The target was chromosome partitioning protein ParA.

Target sequence: MFGFRKKAPENKGADEQEIDRQAESISEKITTLEQELANNPRAGETQKQLMLEYNRALSLFAKSRRFRQEIDPLFIKIDELRNTIRKSI

Starting minibinder: SPNFSPEERNLLESIAVLLIAFIALIVYLRSQGGKDAARIAEAEQRGKELVEKFRGQPELLEEAVRVAKEFARERGIGSPAEVDEILERFLAN

All structures and effects on binding described here came from computation rather than measurement.

## Step 1: L25I

The substitution L25I, in the binder's first helix, had a neutral predicted effect. Leucine and isoleucine, equal in size but branched differently, both rested against target F75. The starting design remained the template, the best design so far and the basis for the next substitution.

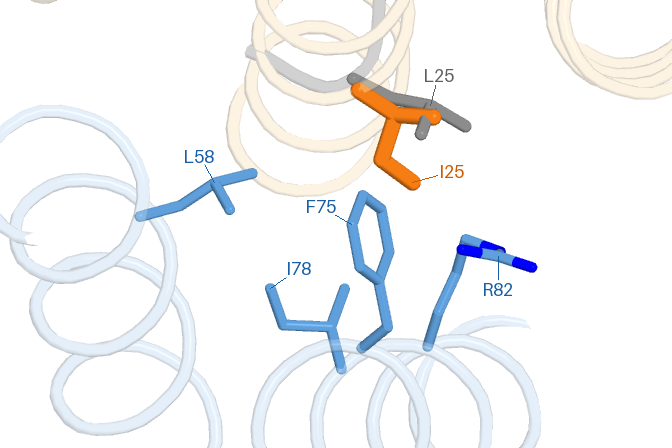
L25I near target L58, F75, I78 and R82, with the old side chain in gray, the new one in orange and target residues in blue. Here and below, any dashes link polar atoms that lie close in one sampled model; some don't hold up in repeat predictions, and the text doesn't count them.

## Step 2: L18R

With L18R in helix 1, the design was expected to be a much weaker binder. Leucine had lain against target R82, I85 and R86, whereas the variant could not be placed reliably on the target. Arginine probably brought an unwelcome positive charge to an already positive patch. L18 stayed.

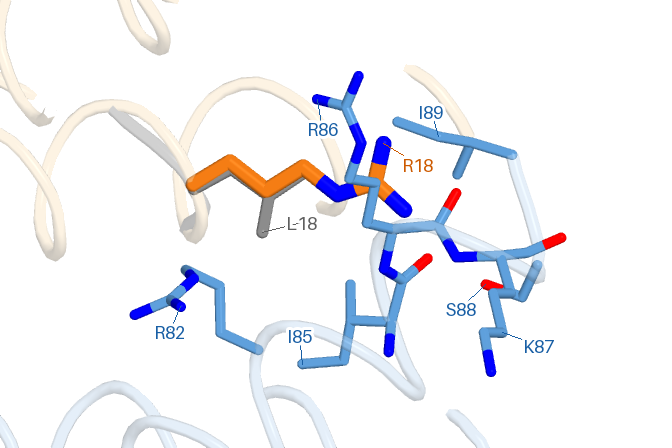
L18R, laid onto the template's pose, near target R82, I85, R86 and I89.

## Step 3: A21T

The predicted effect of A21T, also in helix 1, was positive. Threonine preserved alanine's contact with target M51 and added a hydrogen bond to target N55. Its hydroxyl likely supplied a polar partner with little extra bulk. This variant became the template.

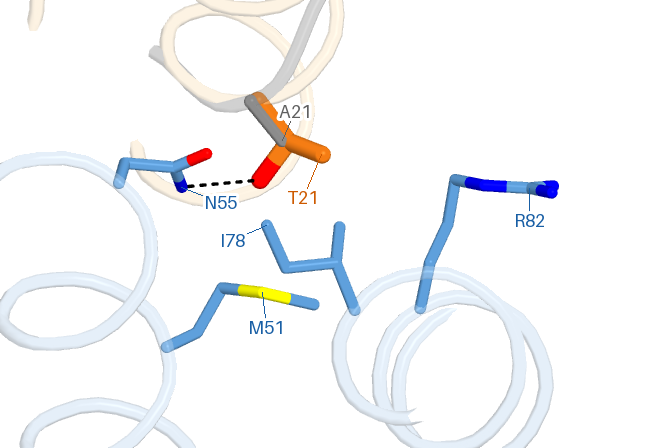
A21T with target M51, N55, I78 and R82.

## Step 4: I77R

I77R, in a binder loop, left predicted binding about the same. Isoleucine had only grazed target N55 and S59, while arginine settled against S59. The closer contact apparently added little, and I77 was retained.

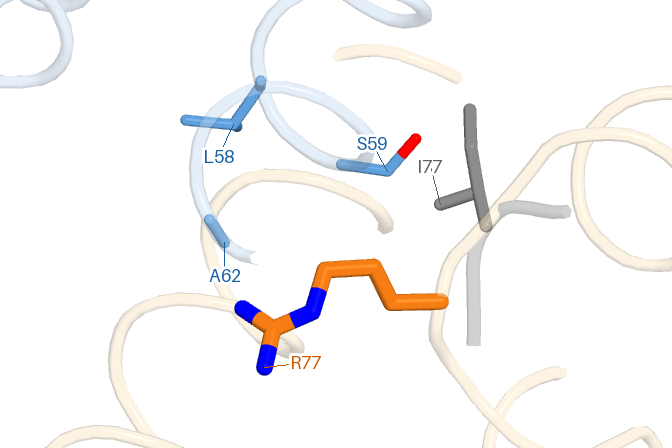
I77R near target L58, S59 and A62, with the old binder laid onto the new pose.

## Step 5: T21Y

T21Y was expected to give a weaker binder. Tyrosine still met target M51 and also reached F75, I78 and R82, but the hydrogen bond to target N55 disappeared. That loss, or the difficulty of fitting a large ring, may have outweighed the added contacts. The template kept T21.

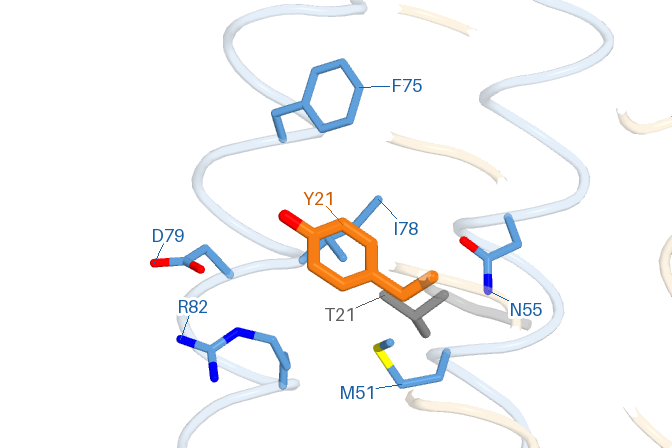
T21Y among target M51, N55, F75, I78 and R82.

## Step 6: I77L

The loop substitution I77L was predicted to be neutral. Isoleucine's faint contacts with target N55 and S59 gave way to no consistent contact, suggesting that they had contributed little. The template was unchanged.

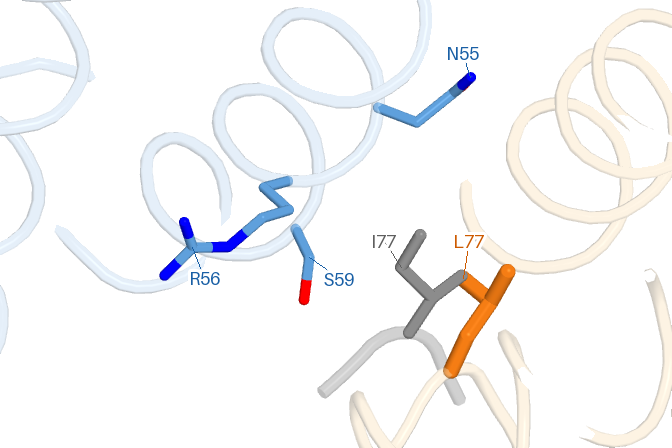
I77L near target N55, R56 and S59.

## Step 7: R75E

R75E, in the binder's third helix, had a large positive predicted effect. The original arginine had pressed against target R56, placing two positive charges together. Glutamate maintained the contact and formed a salt bridge, presumably turning repulsion into attraction. E75 joined T21 in the template.

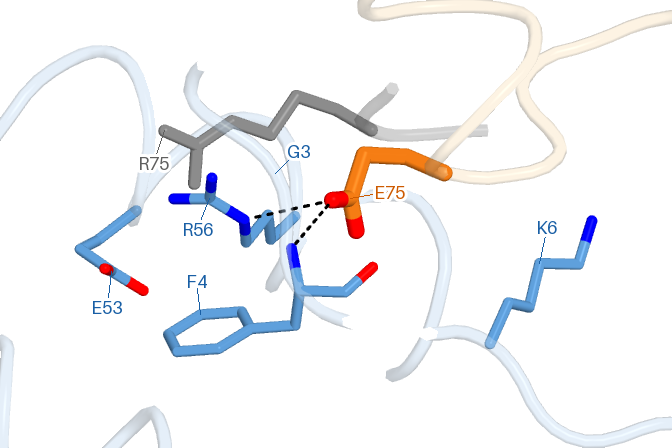
R75E with target K6, E53 and R56.

## Step 8: Y28A

For Y28A in helix 1, the predicted effect was negative. Tyrosine had spanned target L58, A62, I71 and F75, of which alanine reached only L58 and F75. Elsewhere, binder L25 gained contact with target I78, and binder L29 and R39 with target F75, while binder E13 lost its packing against target K48. Poorer coverage of the hydrophobic patch was the likely cost, and Y28 stayed.

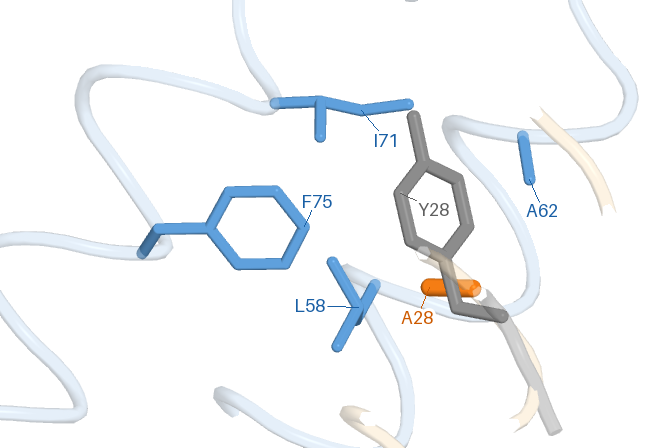
Y28A facing target L58, A62, I71 and F75.

## Step 9: I20L

I20L in helix 1 was expected to make neither a stronger nor a weaker binder. Both side chains leaned on target N55. Among the surrounding shifts, binder T21 moved its hydrogen bond from target N55 to R82, binder E75 bonded to the backbone of target R56, and binder Y28 lost contact with target L58. These changes may have offset one another, and I20 was kept.

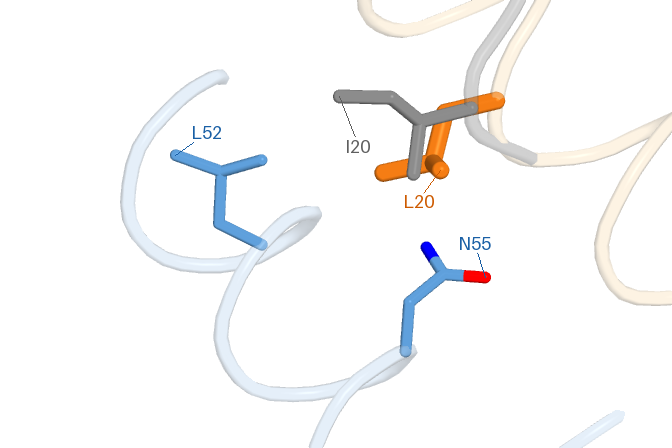
I20L beside target L52 and N55.

## Step 10: L25I

Tried again on the template carrying T21 and E75, L25I had a positive predicted effect. Either residue touched target F75, and binder L18 lost contact with target R86, so the contacts did not explain the gain. The contrast with step 1 suggested that a substitution's value can depend on the surrounding sequence. I25 was carried forward.

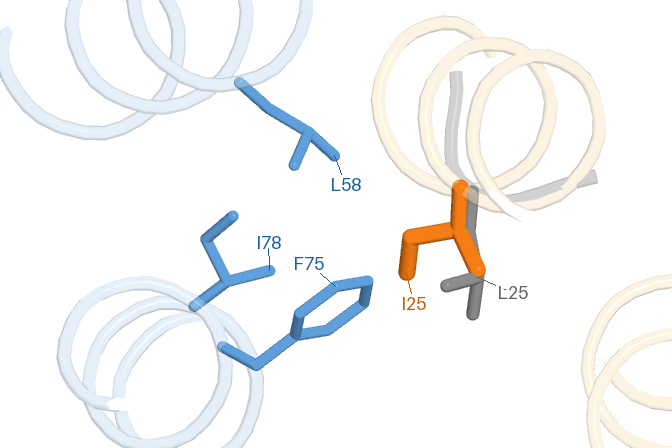
L25I with target L58, F75 and I78.

## Step 11: A24L

A much weaker binder was expected from A24L in helix 1. Alanine had sat against target N55. Leucine also reached target L58, while binder Y28 lost its own contact with that residue. The larger side chain probably crowded the tyrosine one helical turn away. A24 remained.

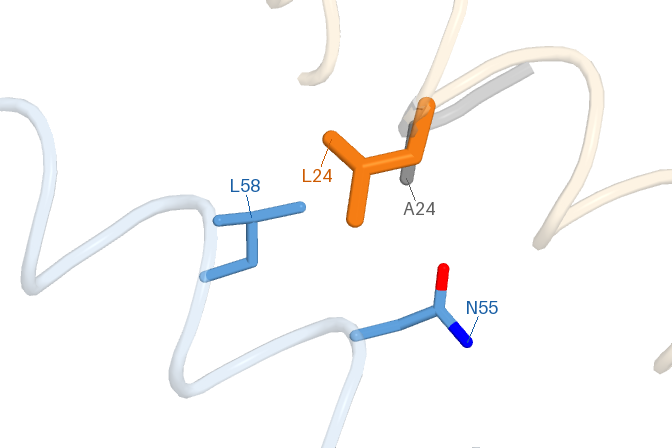
A24L beside target N55 and L58.

## Step 12: K53R

In the binder's second helix, K53R made no appreciable difference to predicted binding. Both residues donated a hydrogen bond to the backbone of target I89. Arginine also lay against I89, with no evident benefit, and the template retained lysine.

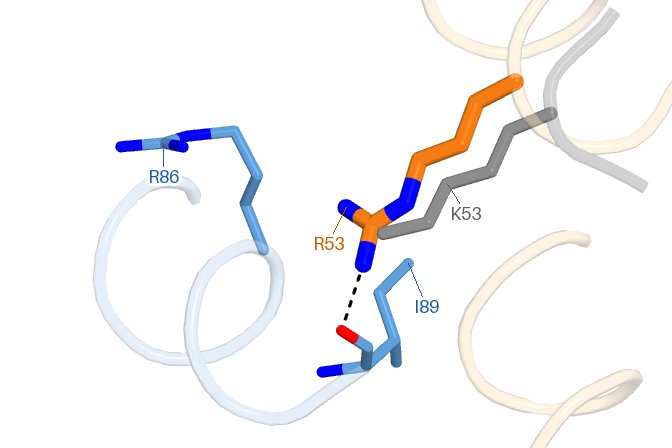
K53R near target R86 and I89.

## Step 13: T21A

The reversion T21A had a negative predicted effect. Alanine still touched target M51 but could not hydrogen-bond to target N55, and renewed contact between binder L18 and target R86 did not compensate. Together with steps 3 and 5, this pointed to the value of a small polar side chain here. T21 was kept.

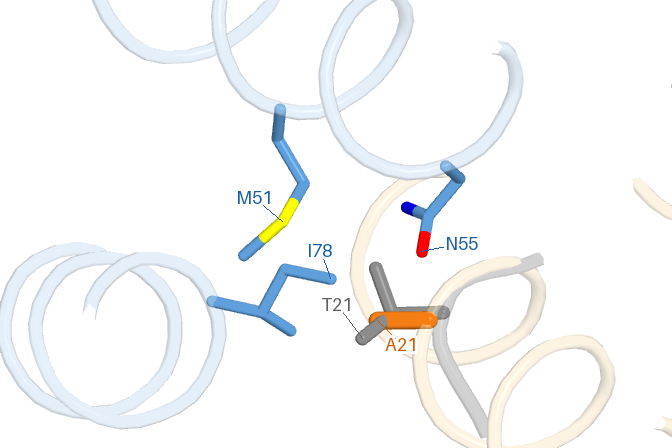
T21A with target M51, N55 and I78.

## Step 14: F22W

The predicted effect of F22W in helix 1 was neutral. Either ring rested on target R82, so the position seemed to accept both aromatics. Binder L18 regained target R86, binder T21 lost target M51, and binder R46 no longer sat close to the like-charged target R82. The substitution was not adopted.

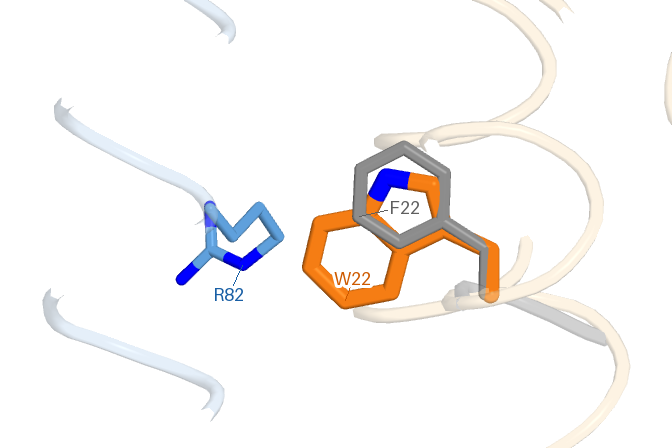
F22W beside target R82.

## Step 15: N10S

With N10S, early in helix 1, the design was expected to bind about as well as the template. Asparagine had hydrogen-bonded to target K48, and serine did so through both its side chain and its backbone. Either polar residue appeared adequate, and N10 stayed.

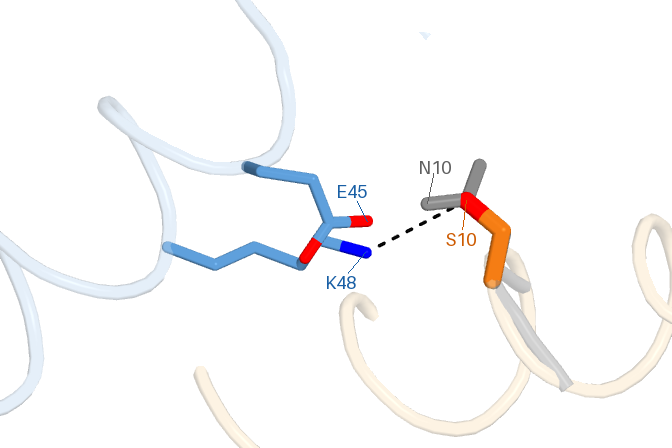
N10S near target E45 and K48.

## Step 16: L18K

L18K had a strongly negative predicted effect. Leucine had fitted against target R82 and I85, whereas lysine merely brushed R82, R86 and I89. A new contact between binder R39 and target F75 did not make up for this. As with arginine in step 2, a positive charge seemed ill suited to these target arginines, and L18 was retained.

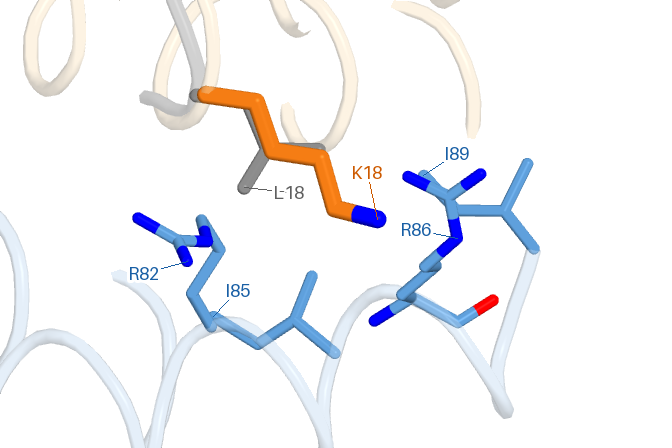
L18K among target R82, I85, R86 and I89.

## Step 17: I25F

The I25F variant was expected to be a weaker binder. Phenylalanine met target F75 just as isoleucine had, leaving no clear explanation in the contacts. The bulkier ring may have fitted less well than either aliphatic residue. I25 remained.

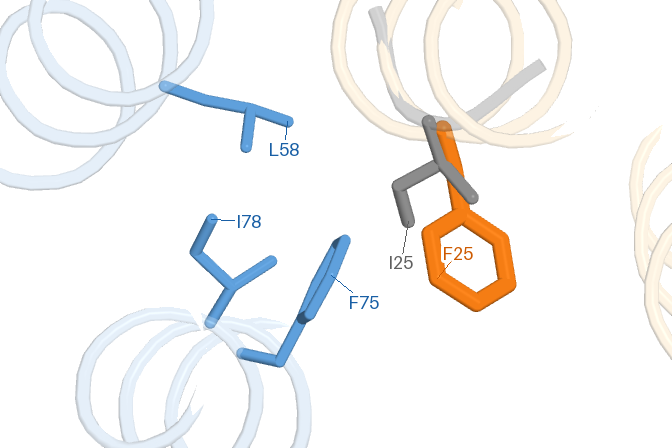
I25F with target L58, F75 and I78.

## Step 18: Y28K

For Y28K, the predicted effect was large and negative. Lysine reached target L58, I71 and F75 but lost A62, and binder A24 lost contact with target N55. Placing a charge on this hydrophobic patch could explain why the penalty exceeded that of alanine in step 8. The template kept Y28.

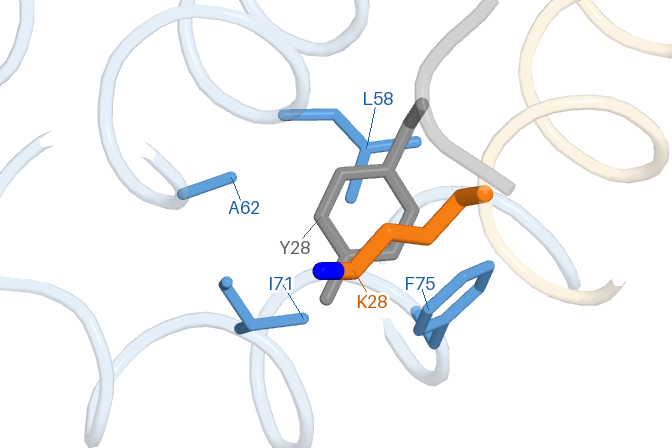
Y28K facing target L58, A62, I71 and F75.

## The resulting design

The best design was the template from step 10, carrying A21T, L25I and R75E. It had a confidently modelled interface and was expected to be a much stronger binder than the start.

Final sequence: SPNFSPEERNLLESIAVLLITFIAIIVYLRSQGGKDAARIAEAEQRGKELVEKFRGQPELLEEAVRVAKEFAREEGIGSPAEVDEILERFLAN

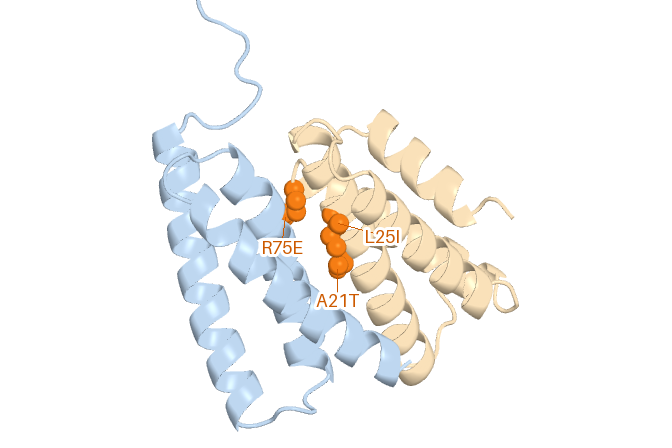
The whole final complex, with the target in pale blue, the binder in pale orange and the A21T, L25I and R75E side chains as orange spheres.

## What the predictions favored

The binder's first helix carried most of the interface. There the predictions favored leucine at position 18 against target R82 and I85, and a large aromatic residue, tyrosine, at 28 across target L58, A62, I71 and F75. Between them, they preferred a small hydrogen-bonding threonine at 21 for target N55, a compact alanine at 24, and an aliphatic residue at 25, with isoleucine ahead once binder T21 and E75 were present. In helix 3, a negative charge at binder position 75, opposite target R56, gave the largest predicted gain.

Binder positions 10, 20, 22, 53 and 77 tolerated the alternatives tried. The features to avoid, according to the predictions, were positive charge at binder positions 18, 28 and 75, bulky side chains at 21 and 24, a phenyl ring at 25, and truncation to alanine at 21 or 28.